# Editing a minibinder against an HTH cro/C1-type domain-containing protein

The surface the binder covers on this target, an HTH cro/C1-type domain-containing protein, is a patch of helices and adjoining loops where nonpolar side chains lie beside polar and charged ones. The binder is a 72-residue helical miniprotein.

Target sequence: MSKLYERVREARSFTKLTQEALAGELGVTRSAVAQWEMAEGTAPSVENLIGLAKRSGMAFEYLATGRGERTFGPPVSAIAEEPAQYRRLDDQQRVLLSRFDTLAPRQRSGLLDLLLAETKTRRRR

Starting binder: QSHMYYLSKKLTRLGRKALVTGDPEVKEEAGRAYAEYLRVEARGGPPTPEELAEREAYKAEVDADEDEDEDA

Folding the sequences together gives this model.
């Protein structure tokens, strides 16, 4: 699951704005936007997340939580070119997604639990 | 399926409503939903009885609204 600061950077890349330009549109300082994009930086308020989602076309739930679809209905900038790089899946990823879709709901939950357990190596080795 | 899934869907519903309407009261409601999501995510563990009661009340409210629209 991606981190909030990574999703904020992704959303700004959808806008094609610099940190300064985005800050101006949201009514915040450039340093605030820079902080949002840092791992140890300040998180945006929900009001700033709503504004960023509206400006970028990124779905608010995805931006705020990392869950759900990246885009939210028809994108605000539907005429804008989609960044091909965020949609590229290699062959292994495509196979994984295809097999995931064929799993029963219980099997899907079990696979997700296994993946989460591997990222928490300190639980019980 | 989980309480965190419920919280994320509630946040999505409120966030989408806030974007569509621009209503400041809905924006505040979305903000409270986001704060709750973050707090519960950081805390971990099962939901409290109060959180479960609120979840069931919210689900019933949403289901009732959707059922009336569909049955009309």
């Amino acid at each position: 699951m991606s981190k909030l600061y990574e999703r904020v950077r992704e959303a700004r890349s959808f806008t094609k704005l610099t940190q300064e330009a985005l800050a101006g549109e949201l009514g915040v300082t450039r340093s605030a936007v820079a902080q949002w994009e840092m791992a140890e930086g300040t998180a945006p308020s929900v009001e700033n997340l709503i504004g960023l989602a509206k400006r970028s076309g990124m779905a608010f739930e995805y931006l705020a939580t990392g869950r759900g679809e990246r885009t939210f209905g028809p994108p605000v900038s539907a005429i804008a070119e989609e960044p091909a790089q965020y949609r590229r899946l290699d062959d292994q990823q495509r196979v994984l997604l295809s097999r995931f879709d064929t799993l029963a709901p219980r099997q899907r939950s079990g696979l997700l639990d296994l993946l989460l357990a591997e990222t928490k190596t300190r639980r019980r080795r | 399926q989980s309480h965190m899934y419920y919280l994320s869907k509630k946040l999505t519903r409120l966030g989408r409503k806030a974007l569509v309407t621009g209503d400041p009261e809905v924006k505040e409601e979305a903000g409270r939903a986001y704060a709750e999501y973050l707090r519960v995510e950081a805390r971990g563990g099962p939901p409290t009885p109060e959180e479960l009661a609120e979840r069931e009340a919210y689900k019933a409210e949403v289901d009732a609204d959707e059922d009336e629209d569909e049955d009309a």

All structures and changes in binding here are computer predictions, not laboratory measurements. Each mutant is made from the best design so far, called the reference, and compared with it. Edits are always in the binder. The first reference is the starting design, which has no reliable placement on the target.

## 1. S8I + Y34R

Binder Ser8, in helix 1, becomes nonpolar, and Tyr34, in helix 2, becomes positively charged. Neither has an assignable contact beforehand. The pair is predicted to weaken binding. The mutant also lacks a dependable pose, so no contact explains the loss.

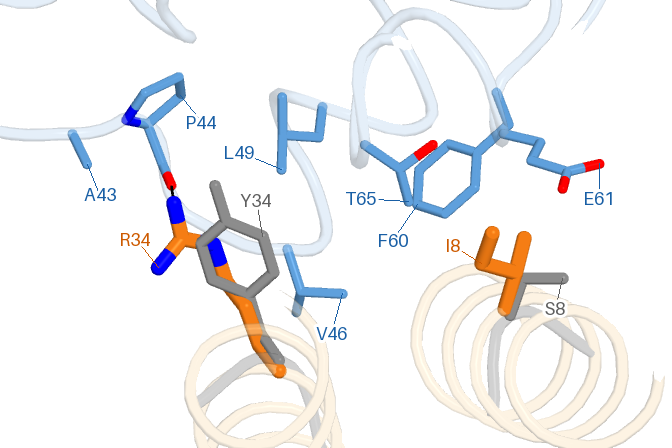
S8I and Y34R near target Val46, Phe60 and Glu61, with old side chains gray, new ones orange and target residues blue. The close-ups each come from a single predicted structure, whose polar contacts are dashed; a bond that most other predictions lack is treated as absent in the text.

## 2. Q1S + Y34D

Gln1, at the binder's tip, shrinks, and Tyr34 becomes an acid. Their partners are unknown. Predicted binding is reduced, and placement stays uncertain. Both charged replacements of Tyr34 accompany a decline, hinting that the site prefers an uncharged residue.

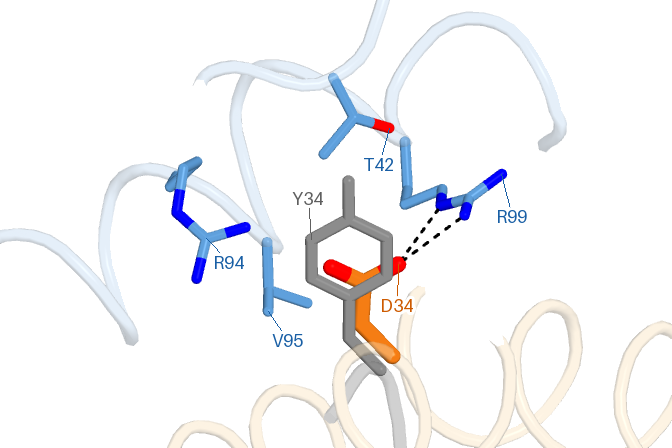
Y34D with target Thr42, Arg94, Val95 and Arg99.

## 3. K27R + E56N

Lys27 in binder helix 2 keeps its charge, while Glu56 in helix 3 loses its own. Neither has a known contact. Predicted binding is essentially unchanged, with still no settled pose, and the starting design stays.

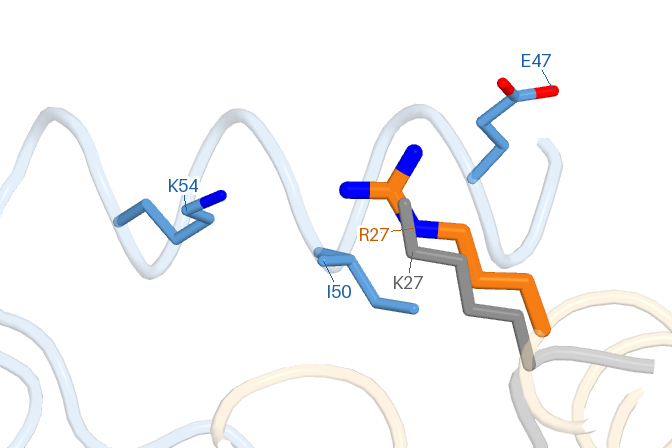
K27R with target Glu47, Ile50 and Lys54.

## 4. L11E + L19H

Two leucines in binder helix 1, neither with an established partner, turn polar. This is predicted to impair binding. Losing nonpolar surface might hurt folding or docking, but without a trustworthy complex that remains a guess.

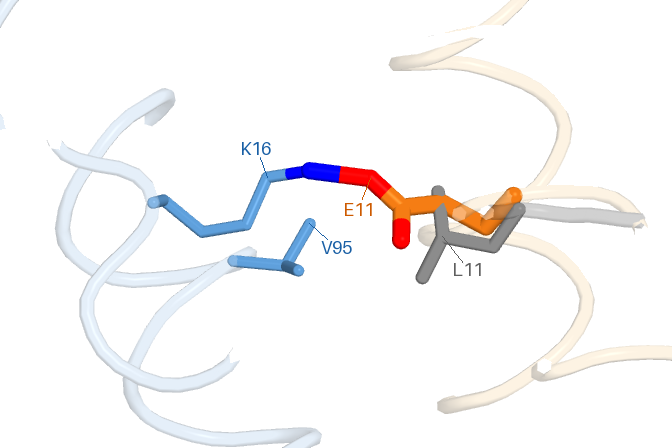
L11E with target Lys16 and Val95.

## 5. Y34F + D71A

Binder Tyr34 loses its hydroxyl, and Asp71, at the end of helix 3, loses its charge. Neither has defined contacts so far. The modelled interface improves greatly, and this mutant becomes the reference.

A credible pose emerges, with Phe34 resting against target Ser45, Val46 and Leu49, while Ala71 makes no lasting contact. A plain aromatic ring probably suits this largely nonpolar spot better than a hydroxyl or a charge, which is costly to bury. That would fit the arginine and aspartate results, though Y34F is never tested alone.

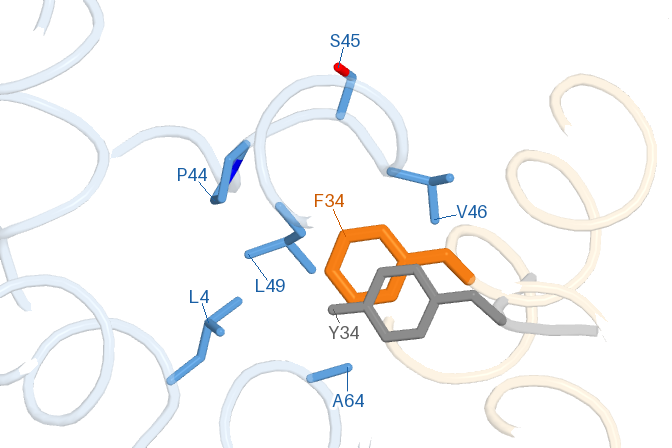
Y34F with target Leu4, Ser45, Val46, Leu49 and Ala64.

## 6. L11V + G31Y

Binder Leu11 lies against target Phe60, and Gly31, in helix 2, just grazes target Val46. Shortening the first and enlarging the second is predicted to diminish binding sharply. The pose is no longer reliable. Valine may fall short of the target's ring, tyrosine may crowd the helix away, or both.

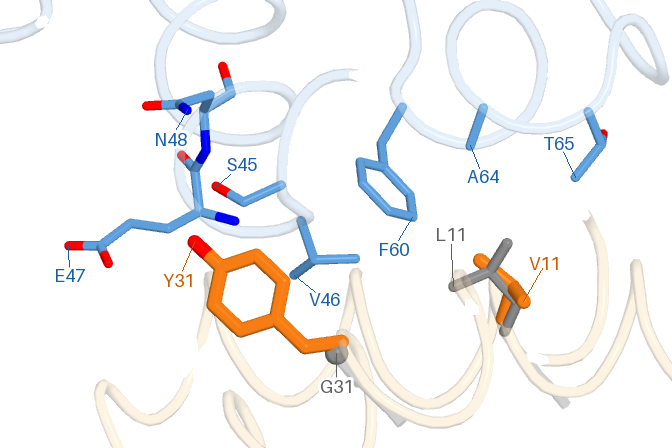
L11V and G31Y with target Val46, Glu47 and Phe60.

## 7. L11F + L38E

Leu11, the partner of target Phe60, becomes aromatic. Leu38 in binder helix 2, which brushes target Leu4 and Ala43, becomes acidic. Predicted binding falls steeply, and no clear placement survives. Phenylalanine may fit poorly where leucine sat, and glutamate brings charge to a nonpolar edge. Either could be responsible.

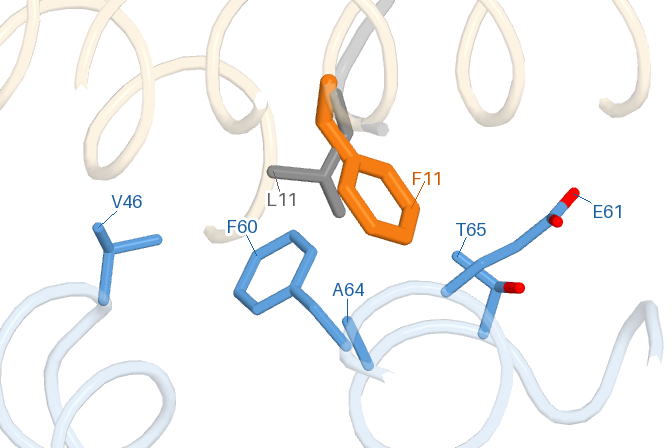
L11F with target Val46, Phe60, Glu61, Ala64 and Thr65.

## 8. G15I + K27R

Gly15 in binder helix 1 lightly touches target Ile50 and Phe60, as Lys27 does target Val46 and Glu47. With both enlarged, the modelled interface deteriorates badly and the docking becomes uncertain. Branched isoleucine is plausibly too big for the gap above glycine. K27R looked harmless earlier, but in a design with no pose to lose.

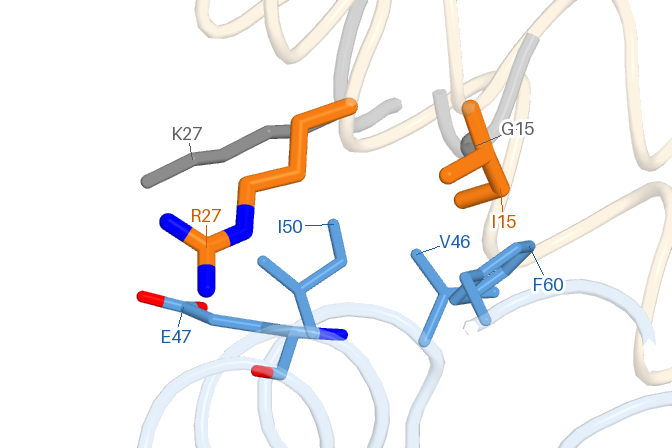
G15I and K27R with target Val46, Glu47, Ile50 and Phe60.

## 9. R16Y + A18V

In binder helix 1, Arg16 forms a salt bridge with target Glu61, and Ala18 skims target Ile50. Replacing both leaves predicted binding about the same, so the edits are not kept. The binder shifts, setting Tyr16 against target Phe60 and Val18 against Ile50. The added packing may offset the lost charge pair.

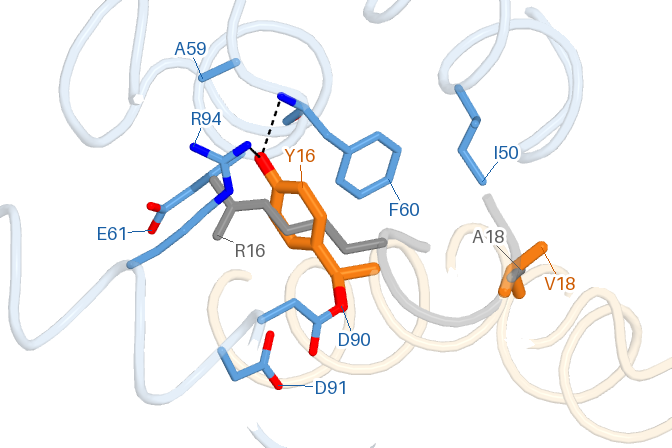
R16Y and A18V with target Ile50, Phe60 and Glu61.

## 10. R16Q + K27W

Binder Arg16, paired with target Glu61, and Lys27, glancing off target Val46 and Glu47, both give up their positive charge. The edits are predicted to weaken binding severely, and the binder finds no firm position. Unlike tyrosine, glutamine may offer little in exchange for the salt bridge, while tryptophan puts neutral bulk beside an acid.

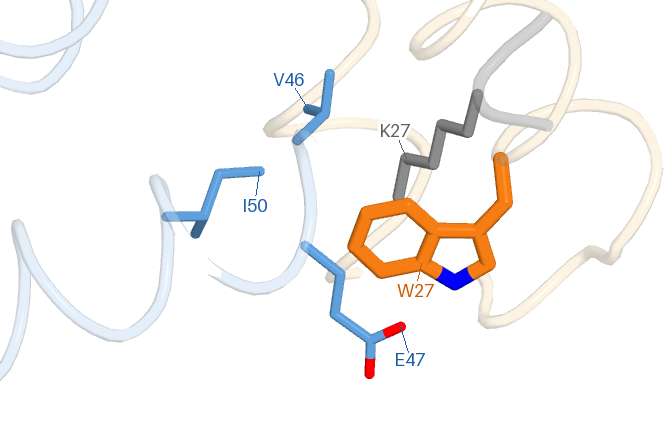
K27W with target Val46, Glu47 and Ile50.

## 11. T12R + A18S

Thr12 in binder helix 1 sits against target Glu61, and Ala18 is marginally in touch with target Ile50. Predicted binding is much reduced, with no dependable pose. Arginine might seem a natural partner for glutamate, but it may be too long for so close a contact. Serine could also suit the target's isoleucine poorly.

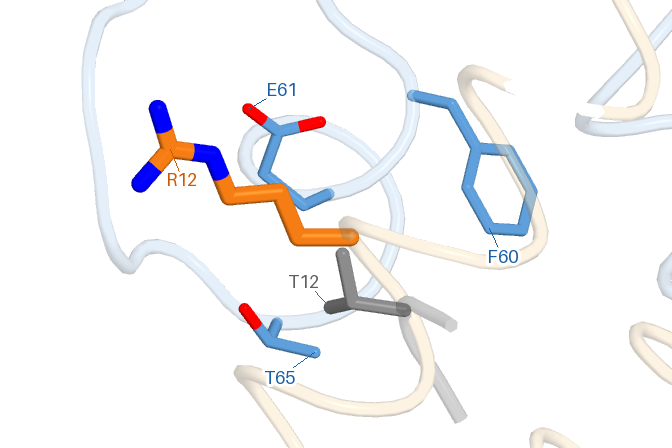
T12R with target Phe60, Glu61 and Thr65.

## 12. K17R + G31K

Lys17 in binder helix 1 has no persistent partner, while Gly31 grazes target Val46. This combination is predicted to impair binding heavily, and the placement dissolves. K17R is a conservative swap, so suspicion falls on Lys31, which, like tyrosine, may be too large here.

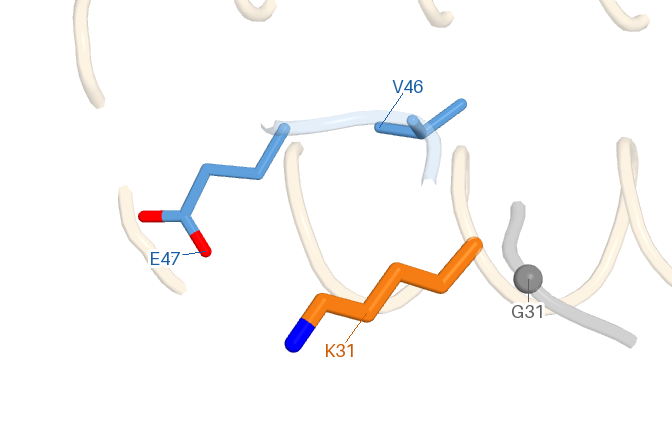
G31K with target Val46 and Glu47.

## 13. L19D + G31N

Binder Leu19 rests on target Ile50 and Lys54, and Gly31 again offers only slight contact with target Val46. The two edits are predicted to boost binding substantially, making this the reference.

Asp19 keeps the Ile50 contact and forms a salt bridge with Lys54, a charge match that neither leucine nor a neutral histidine offers. Asn31 packs against Val46 and hydrogen-bonds to its backbone, so it appears compact enough to fit where tyrosine and lysine may not.

The binder also shifts. Its Ser8 gains hydrogen bonds to target Glu61 and Thr65, and its Lys9 meets Glu61. Binder Arg16 loses its salt bridge to Glu61, and Phe34 leaves target Ser45. The gain cannot be divided between the edits.

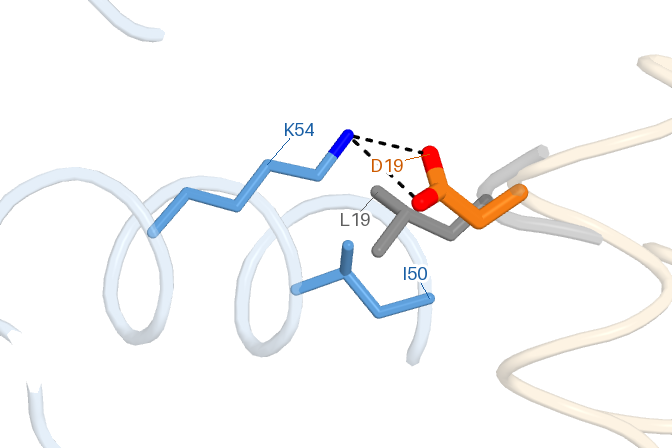
L19D with target Ile50 and Lys54.

## 14. V20S + E41V

Val20 in binder helix 1 has no steady partner, and Glu41 in helix 2 only brushes target Met1. A large drop in predicted binding follows, and the pose becomes unreliable. Such sparse contacts do not explain it, though the binder's own helices may be disturbed.

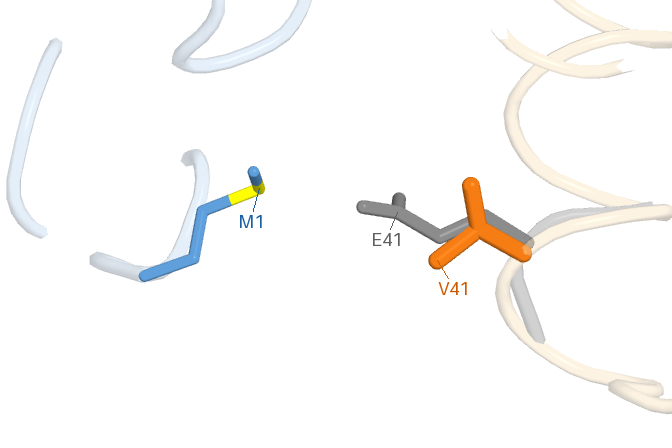
E41V with target Met1.

## 15. Y5D + G15A

Tyr5 in binder helix 1 skims target Arg67, and Gly15 now lightly touches target Val46 and Ile50. Predicted binding is improved, and the mutant takes over as the reference.

In a shifted pose, Ala15 nestles against target Ile50 and Phe60. A methyl group may fill a gap too small for isoleucine, and alanine also favors helix more than glycine does. Asp5 lands near the like-charged target Glu61, which offers no evident benefit. Alanine is the likelier contributor, but it is not tested separately.

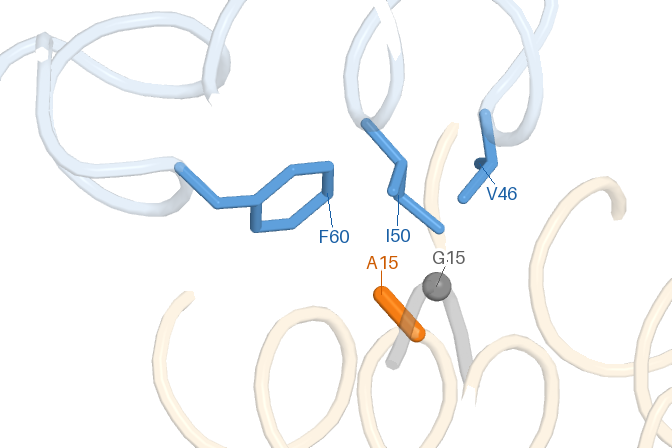
G15A with target Val46, Ile50 and Phe60.

## 16. S8H + T21N

Binder Ser8 hydrogen-bonds to target Glu61 and Thr65 and also packs against the latter. Thr21, in the same helix, has no stable contact. The modelled interface deteriorates, and the reference stands.

His8 touches target Glu61, Thr65 and Arg67 but keeps only the Thr65 hydrogen bond, and Asn21 stays unengaged. As the binder moves, its Leu38 meets target Leu4, but its Lys9 loses the salt bridge and packing with Glu61, and its Thr12 leaves target Phe60. The larger ring probably displaces helix 1.

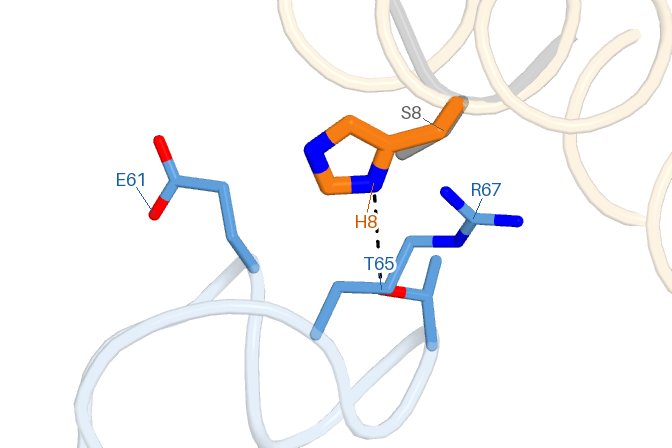
S8H with target Glu61, Thr65 and Arg67.

## The best design and what the target favors

The best design is mutant 15, carrying Y5D + G15A + L19D + G31N + Y34F + D71A. It has a confidently modelled interface and is predicted to bind far better than the start.

Final binder: QSHMDYLSKKLTRLARKADVTGDPEVKEEANRAFAEYLRVEARGGPPTPEELAEREAYKAEVDADEDEDEAA

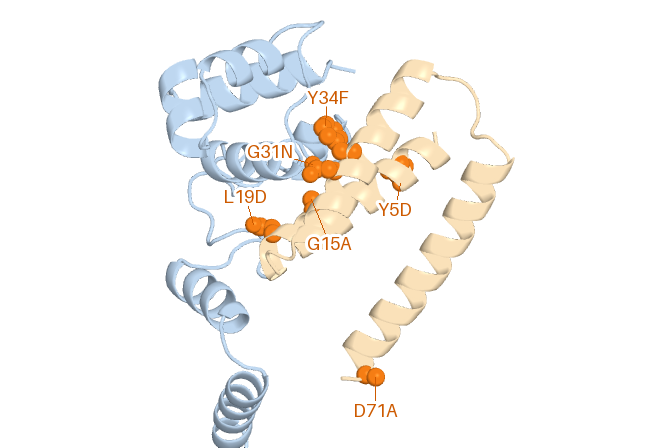
The whole final complex, with the target pale blue, the binder pale orange and side chains that differ from the start as orange spheres.

The predictions favor a close-fitting nonpolar center. Binder Phe34 covers target Leu4, Val46, Leu49 and Ala64, with binder Ala30 also on Val46. Binder Leu11, Thr12 and Ala15 gather on target Phe60, and Ala15 reaches Ile50. Position 34 appears to need a nonpolar ring, position 11 does best with leucine among the residues tried, and positions 12 and 15 suit small side chains.

Around that center, they favor matched charges and well-placed hydrogen bonds. Binder Asp19, Lys27 and Lys9 pair with target Lys54, Glu47 and Glu61, respectively. The binder's short Ser8 bonds to target Glu61 and Thr65, while its Asn31 and Tyr37 bond to the backbone of target Val46 and Thr65, respectively.

The predictions disfavor charge at binder positions 11, 34 and 38, bulk at 8, 12, 15 and 31, and tryptophan at 27. Because every mutant carries two edits, these preferences for individual positions remain inferences.